# Reading a nanobody interface on a HesB/YadR/YfhF-family protein

The target was a HesB/YadR/YfhF-family protein from *Caldalkalibacillus*, or possibly one domain of it. The binder was a 118-residue nanobody, numbered here sequentially along its chain rather than by an antibody scheme. All structures and binding effects were computed, and none was measured.

Target sequence: MILHVQLEERAKNWLVSKGKMLTVQLLKARGCCGGGPMELTTRLGEPDDPQRFKEIQVDDLRIFVPYHIEQFLKEDELQLKLWGLGPFKSIVVANRVDLF

Starting nanobody: QVQLVESGGGLVQAGGSLRLSCAASRSDFTFLSMGWYRQAPGKQRELVADILIGGFTLYADSVKGRFTIARDNAKNTAYLQMNSLKPEDTAVYYCNALDLENPSKSLWGQGTQVTVSS

The predicted pose of the binder on its target:
């Protein structure tokens, strides 16, 4: 199954200005009671362990996604949007499903 | 520190079967996923099969229908049943596991050789 990436134009333009590479990764969310759900997050640049990731090209952007990502999405596509204000912007996975 | 202990590799004729096992050294560790990657000489390490704690499986296209992955969460162990083996399956097979509490980092086994002769 081929994963389609939907990257909103604002997010695309911002990512171009930040080095054209984005890693989508799973992290354990921290809650007030410890042990939150697994959620998809992003960071700029390449992954530390590239063997665990697939690379998807979107125009001249490189998007790294983990194996099993489809299990953490509401649709069969990855929806990426820019969120935040001023210097505190980041790309978010708009259609993520929190699991475990 | 937890370690992954691999077993089950060896030499087998084409068309034969092998069963790989990967066990955690500690029972108090919970893994989000467990699976195998393989590396043939001169090639990059590639995903073979992986299984999530919830039971969802992922297979490389080259092994679908021939390999079956399963996990026993009580024993913190994964199994890879490899049937209808081909010479192109020859590689070092590495177990990999993701810690449920820190899934951005993985644990790797030391590898076990699988050699399929024609």
């Amino acid at each position: 199954m081929i994963l389609h990436v939907q990257l909103e134009e604002r997010a695309k333009n911002w990512l171009v200005s930040k080095g054209k590479m984005l890693t989508v990764q799973l992290l354990k969310a921290r809650g007030c009671c410890g042990g939150g759900p697994m959620e998809l997050t992003t960071r700029l640049g390449e992954p530390d362990d590239p063997q665990r990731f697939k690379e998807i090209q979107v125009d001249d952007l490189r998007i790294f996604v983990p194996y099993h990502i489809e299990q953490f999405l509401k649709e069969d596509e990855l929806q990426l949007k820019l969120w935040g204000l001023g210097p505190f912007k980041s790309i978010v996975v708009a259609n993520r499903v929190d699991l475990f | 520190q937890v370690q992954l202990v691999e077993s089950g590799g060896g030499l087998v004729q084409a068309g034969g079967s092998l069963r790989l096992s990967c066990a955690a050294s500690r029972s108090d560790f919970t893994f989000l996923s467990m699976g195998w990657y393989r590396q043939a000489p001169g090639k990059q390490r590639e995903l073979v099969a992986d299984i999530l704690i919830g039971g969802f499986t992922l297979y490389a296209d080259s092994v679908k229908g021939r390999f079956t992955i399963a996990r026993d969460n009580a024993k913190n162990t994964a199994y890879l049943q490899m049937n209808s083996l081909k010479p192109e399956d020859t590689a070092v097979y590495y177990c990999n596991a993701l810690d449920l509490e820190n899934p951005s980092k993985s644990l790797w086994g030391q590898g076990t050789q699988v050699t399929v002769s024609s």

The site on the target combined helical residues (Gln51, Arg52, His68, Gln71), strand residues (Leu26, Leu27, Lys28, Met38) and loop residues (Asp49, Tyr67, Phe100). In the starting model, the nanobody's CDR2 loop lay against target His68, Gln71 and Phe100, CDR3 reached the strands and target Arg52, and framework residues met target Gln51, Arg52 and Tyr67.

Each candidate was made from the current lead, the best design up to that point, and compared with it.

## 1. Phe56 to Ser

Mutating Phe56 to Ser in CDR2 was predicted to weaken binding. The phenylalanine had rested against target Gln71, whereas the serine candidate could not be placed reliably on the target. Serine offers little surface to cover a glutamine side chain, so lost packing was a plausible cause. The starting design remained the lead.

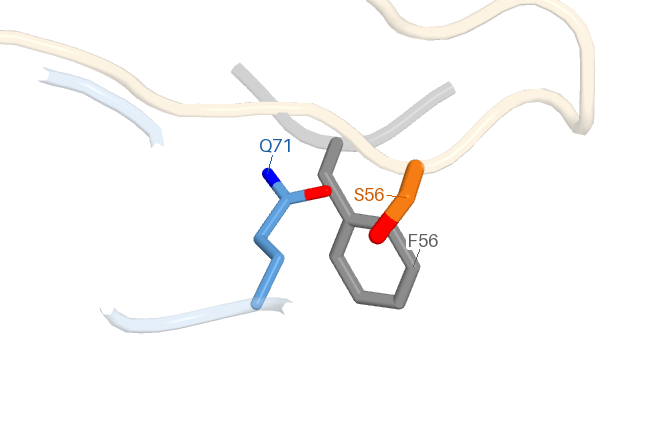
Phe56 to Ser beside target Gln71, with the old side chain in gray, the new one in orange and target residues in blue. Dashes in these pictures mark polar contacts in a single prediction; some don't hold up in repeat predictions, and the text doesn't count them.

## 2. Asp50 to Asn and Ser106 to Met

With Asp50 to Asn in CDR2 and Ser106 to Met in CDR3, computed binding went down. Binder Asp50 had hydrogen-bonded to target His68, and binder Ser106 to target Asp49. The candidate's position was uncertain. Asparagine keeps aspartate's shape without its charge, and methionine lacks serine's hydroxyl, so either could have been responsible. Neither was kept.

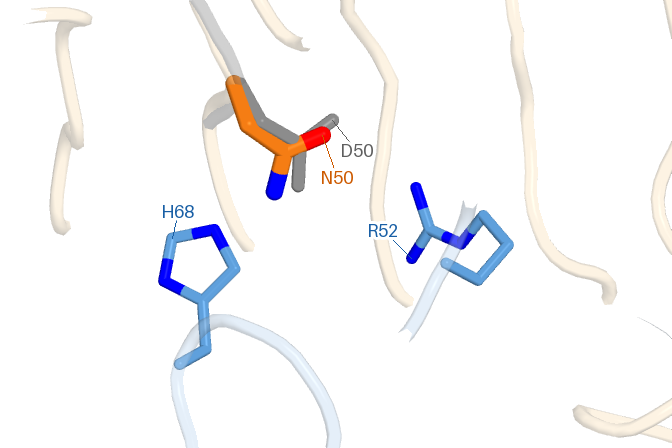
Asp50 to Asn, laid onto the earlier design's pose, with target Arg52 and His68.

## 3. Asp50 to Gly and Ile53 to Tyr

The CDR2 pair Asp50 to Gly and Ile53 to Tyr was strongly disfavored by the calculation. Glycine removed the side chain that had bonded to target His68, while tyrosine put a large ring where isoleucine had leaned on target Phe100. No dependable binding arrangement emerged, and the two effects could not be separated. The lead was unchanged.

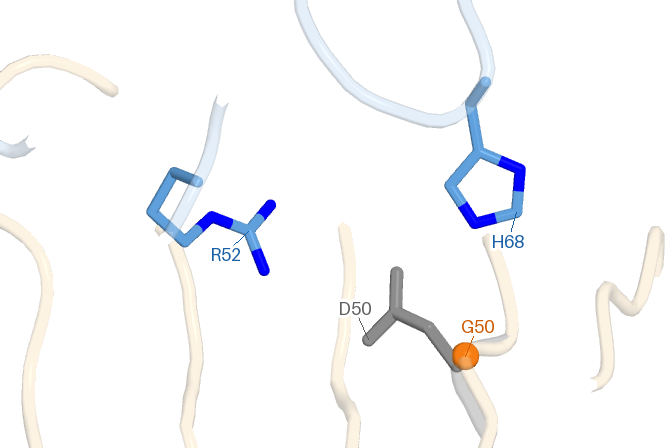
Asp50 to Gly, overlaid on the earlier design's pose, near target Arg52 and His68.

## 4. Gly54 to Asn

Changing Gly54 to Asn in CDR2 was predicted to be helpful. Glycine had only grazed target Phe100, the last residue of that chain, but asparagine settled against it. A small polar side chain probably filled unused space while remaining comfortable near water. This candidate became the current lead.

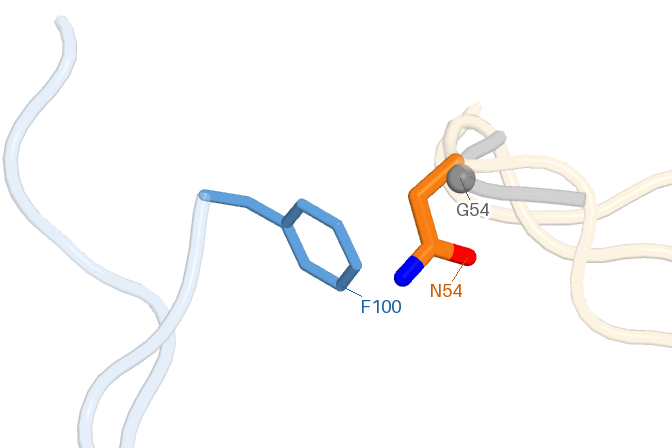
Gly54 to Asn next to target Phe100.

## 5. Ser33 to Asp and Leu100 to Arg

Computed binding fell sharply when Ser33 to Asp in CDR1 was combined with Leu100 to Arg in CDR3. In the lead, binder Ser33 had lightly brushed target Arg52, and binder Leu100 had skimmed target Lys28, Met38 and Phe100. The candidate had no trustworthy placement. An aspartate near an arginine looks attractive, but both new charges may have been costly to shield from water, and the new arginine may have been repelled by target Lys28. Both mutations were dropped.

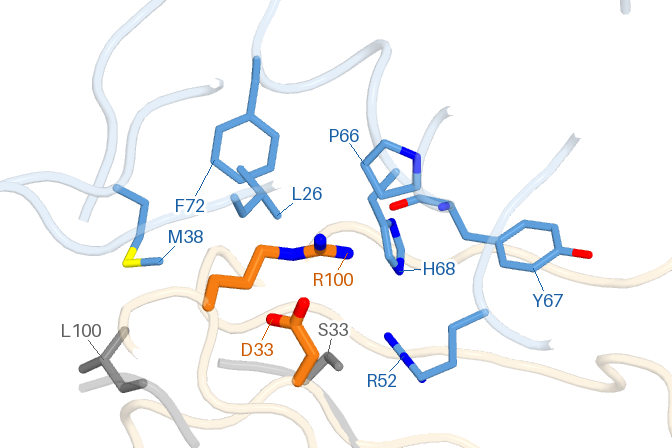
Leu100 to Arg and Ser33 to Asp, laid onto the earlier design's pose, among target residues including Leu26, Met38, Arg52 and His68.

## 6. Leu52 to Arg

On its own, Leu52 to Arg in CDR2 was predicted to be highly damaging. The leucine had nestled against target His68 and Gln71, and without it the modelled complex became uncertain. A long, charged side chain probably suited this spot less well than a compact hydrophobic one. The lead kept its leucine.

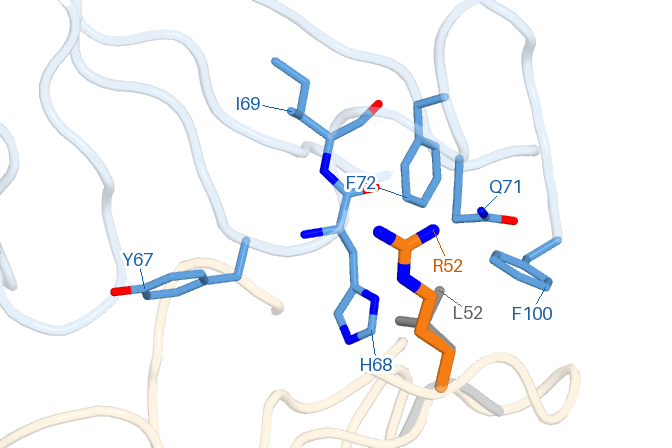
Leu52 to Arg, overlaid on the earlier design's pose, with target residues including His68, Gln71, Phe72 and Phe100.

## 7. Asp50 to Gln and Leu52 to Ser

Together, Asp50 to Gln and Leu52 to Ser were predicted to weaken binding greatly. This CDR2 pair altered both a hydrogen bond to target His68 and the packing against target His68 and Gln71, and no convincing pose was found. Glutamine is longer than aspartate and neutral, while serine would leave much of the leucine's space empty. Either might have mattered, and neither was carried forward.

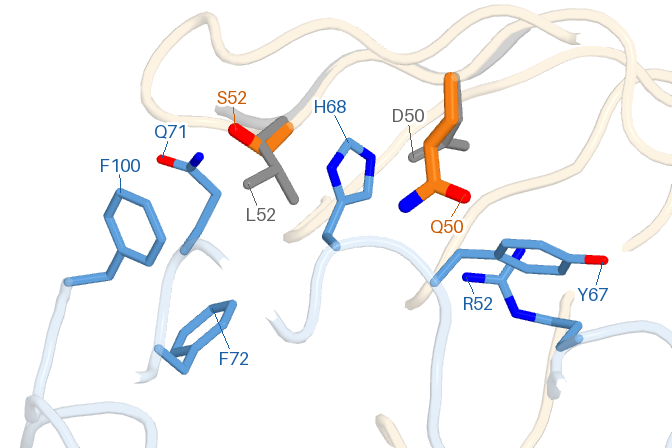
Asp50 to Gln and Leu52 to Ser, laid onto the earlier design's pose, around target Arg52, His68, Gln71 and Phe72.

## 8. Pro103 to Met

The calculation disfavored Pro103 to Met in CDR3. Methionine lay against the same target residues as proline, Leu26, Leu27 and Met38, and binder Ser33 even gained a hydrogen bond to target Arg52. These contacts did not explain the decline. Proline stayed in the lead.

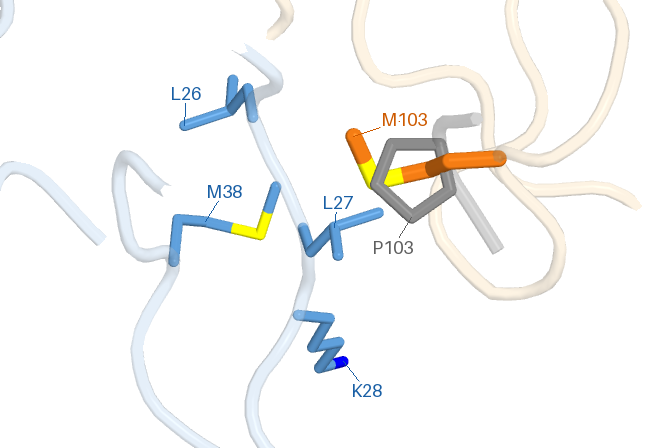
Pro103 to Met against target Leu26, Leu27, Lys28 and Met38.

## 9. Asp50 to Thr

Asp50 to Thr sent computed binding far down. The aspartate's hydrogen bond to target His68 gave way to a complex that could not be modelled with confidence. This mutation isolated CDR2 position 50, and it agreed with the paired results for asparagine, glycine and glutamine. All four lacked a negative charge, which suggested that the carboxylate mattered near target His68 and Arg52. The lead retained Asp50.

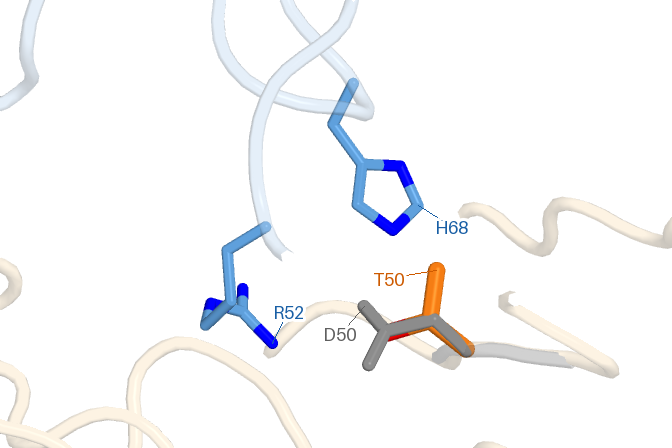
Asp50 to Thr, overlaid on the earlier design's pose, beside target Arg52 and His68.

## 10. Leu52 to Tyr and Leu58 to Tyr

Introducing Leu52 to Tyr and Leu58 to Tyr in CDR2 was predicted to be very harmful. The leucines had flanked target His68, with binder Leu52 also meeting target Gln71 and binder Leu58 meeting target Tyr67. The candidate's placement was unresolved. Two rigid rings may have crowded this surface, although neither could be blamed individually. The pair was discarded.

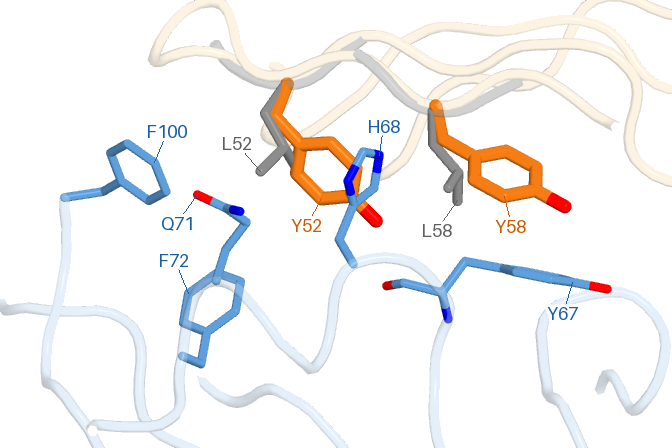
Leu52 to Tyr and Leu58 to Tyr, laid onto the earlier design's pose, near target Tyr67, His68, Gln71 and Phe72.

## 11. Ile51 to Tyr and Leu58 to Glu

Computed binding went down with Ile51 to Tyr and Leu58 to Glu, both in CDR2. Binder Ile51 had made only glancing contact with target His68, and tyrosine made no consistent contact at all. At position 58, glutamate exchanged packing on target Tyr67 and His68 for a hydrogen bond to the backbone of that histidine. It also came close to target Glu70.

Repulsion between the glutamates may have outweighed the new bond and the packing that binder Tyr37 gained on target Arg52. The new tyrosine could equally have disturbed the nanobody itself. The lead did not change.

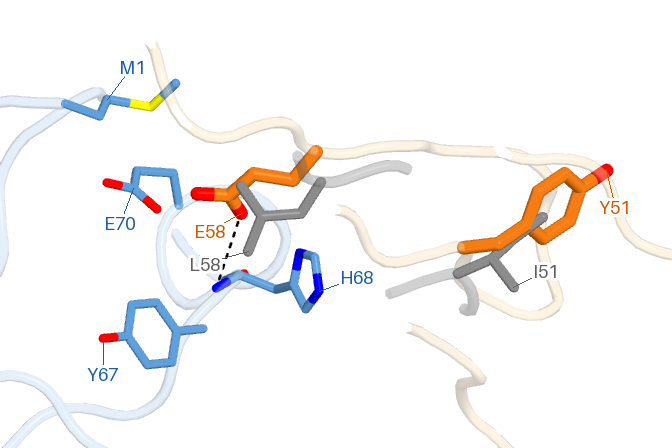
Leu58 to Glu and Ile51 to Tyr, with target Met1, Tyr67, His68 and Glu70.

## 12. Ile53 to Tyr

Tested alone, Ile53 to Tyr in CDR2 was predicted to be harmful. Both side chains rested on target Phe100, so the contacts offered no clear reason. Placing one aromatic ring beside another did not guarantee a better computed fit, and isoleucine was retained.

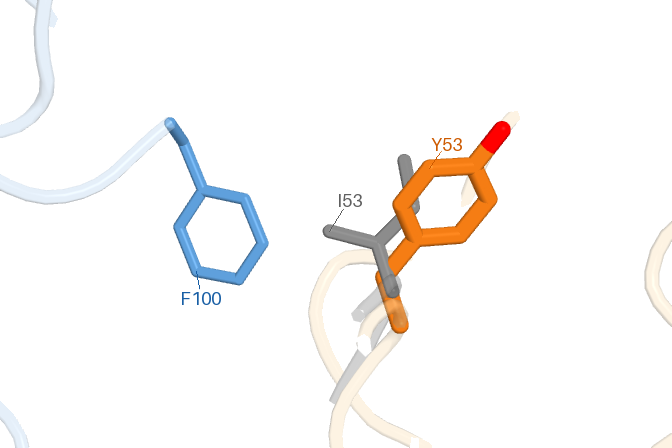
Ile53 to Tyr beside target Phe100.

## 13. Leu58 to Asn and Pro103 to Ile

Leu58 to Asn in CDR2, paired with Pro103 to Ile in CDR3, was heavily disfavored by the calculation. The leucine had covered target Tyr67 and His68, and the proline had met target Leu26, Leu27 and Met38. The new complex was too uncertain to interpret. Asparagine may have been too polar for its patch, or isoleucine may have reshaped CDR3. Neither entered the lead.

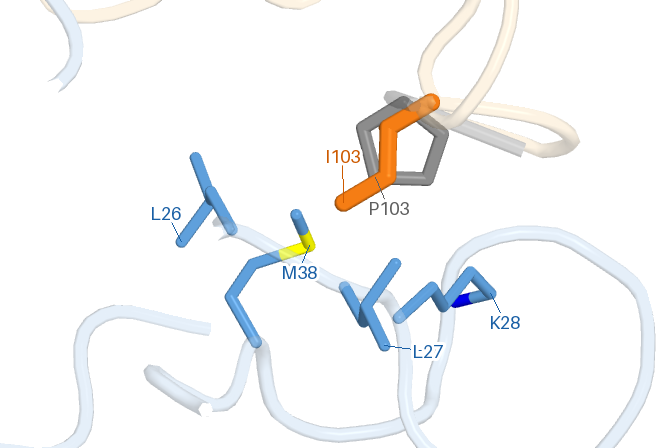
Pro103 to Ile near target Leu26, Leu27, Lys28 and Met38.

## 14. Leu58 to Val and Asn96 to Ser

Leu58 to Val in CDR2, paired with Asn96 to Ser in CDR3, was predicted to be advantageous. Both smaller residues preserved existing contacts: valine still lay against target Tyr67 and His68, and serine still hydrogen-bonded to target Arg52.

That arginine also gained a hydrogen bond from binder Ser33, packing from binder Tyr37 and a salt bridge from binder Asp50. Trimming the side chains may have let the surfaces settle together, though neither mutation could be credited alone. Both joined Asn54 in the current lead.

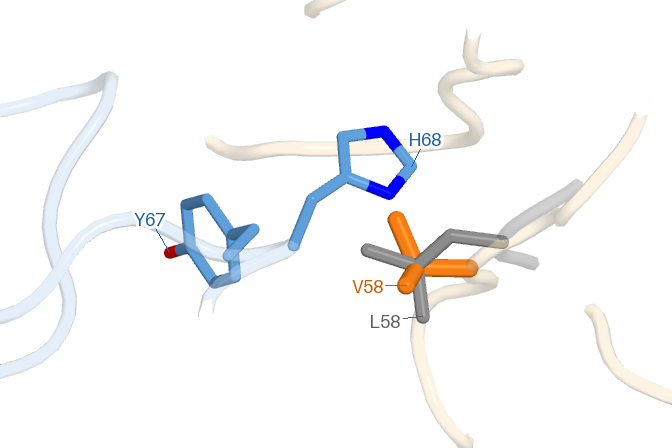
Leu58 to Val against target Tyr67 and His68.

## 15. Phe56 to Leu and Pro103 to Arg

Computed binding went up with Phe56 to Leu in CDR2 and Pro103 to Arg in CDR3. Leucine maintained the packing on target Gln71. Proline had been resting on target Met38, whereas arginine lay along target Leu27 and hydrogen-bonded to the backbone of target Lys28. Arginine can do both because it carries hydrogen-bond donors at the end of a long hydrocarbon stem.

Other contacts shifted too. Binder Leu32 moved from target Phe100 to Leu26 and Met38, binder Leu52 lost its packing on target Gln71 and Phe100, and binder Arg45 gained a hydrogen bond to target Gln51. The predicted benefit belonged to the pair, and both mutations were carried forward.

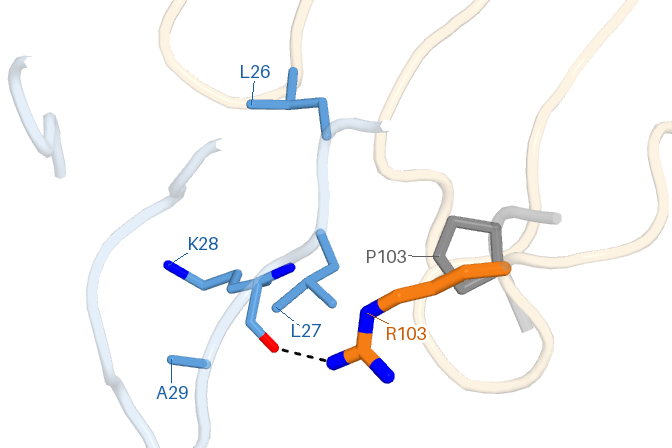
Pro103 to Arg, with the old binder laid onto the new pose, beside target Leu26, Leu27, Lys28 and Ala29.

## 16. Leu56 to Ser and Arg103 to Pro

Combining Leu56 to Ser in CDR2 with Arg103 to Pro in CDR3 was predicted to weaken binding severely. The nanobody adopted a different pose. Binder Ser56 hydrogen-bonded to target Gln71 through its own backbone in place of the leucine's packing. Proline rested on target Lys28 and Met38 but could not donate the arginine's hydrogen bond.

The result echoed the earlier serine at position 56, although the paired mutations and changed pose prevented a clean attribution. The lead was kept.

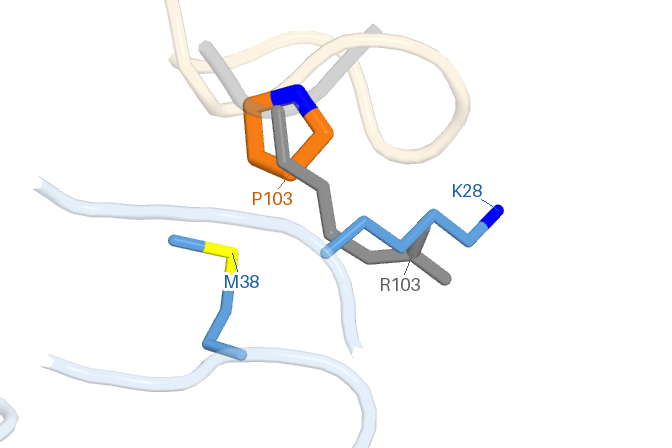
Arg103 to Pro, with the old binder laid onto the new pose, near target Lys28 and Met38.

## The resulting design

Candidate 15 was the best overall, with a confidently modelled interface and much stronger predicted binding than the start. It carried Gly54 to Asn, Phe56 to Leu, Leu58 to Val, Asn96 to Ser and Pro103 to Arg.

Final nanobody: QVQLVESGGGLVQAGGSLRLSCAASRSDFTFLSMGWYRQAPGKQRELVADILINGLTVYADSVKGRFTIARDNAKNTAYLQMNSLKPEDTAVYYCSALDLENRSKSLWGQGTQVTVSS

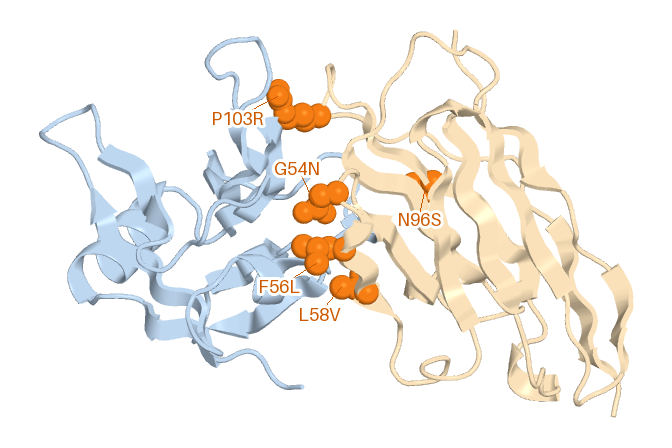
The whole final complex, with the target in pale blue, the binder in pale orange and side chains that differ from the start as orange spheres.

## What this target wants from a binder

The predictions favored a negative charge at binder position 50, where aspartate linked target Arg52 and His68. Binder Ser33 and Ser96 supplied small hydrogen-bonding partners for that arginine, and binder Tyr37 and Trp108 packed against it.

Around the target's 67–72 stretch, the calculation preferred moderately sized hydrophobic side chains. Binder Leu52 met target His68 and Phe72 as well as Leu26 and Met38, binder Leu56 covered target Gln71, and binder Val58 covered target Tyr67 and His68. Near target Phe100, isoleucine was favored over tyrosine at binder position 53 and asparagine over glycine at 54, the asparagine ultimately bonding to the target backbone.

On the target's strand side, the best model used binder Arg103 to reach the backbone of target Lys28, with binder Glu101 pairing with target Arg30. Support for binder Leu56, Val58, Ser96 and Arg103 came only from paired mutations.

The predictions argued against removing the charge at binder position 50, replacing binder Leu52, shrinking position 56 to serine, or placing tyrosine at 53 or methionine at 103. Less directly, they cautioned against polar, acidic or aromatic residues at binder position 58 and against adding charges at 33 and 100 together.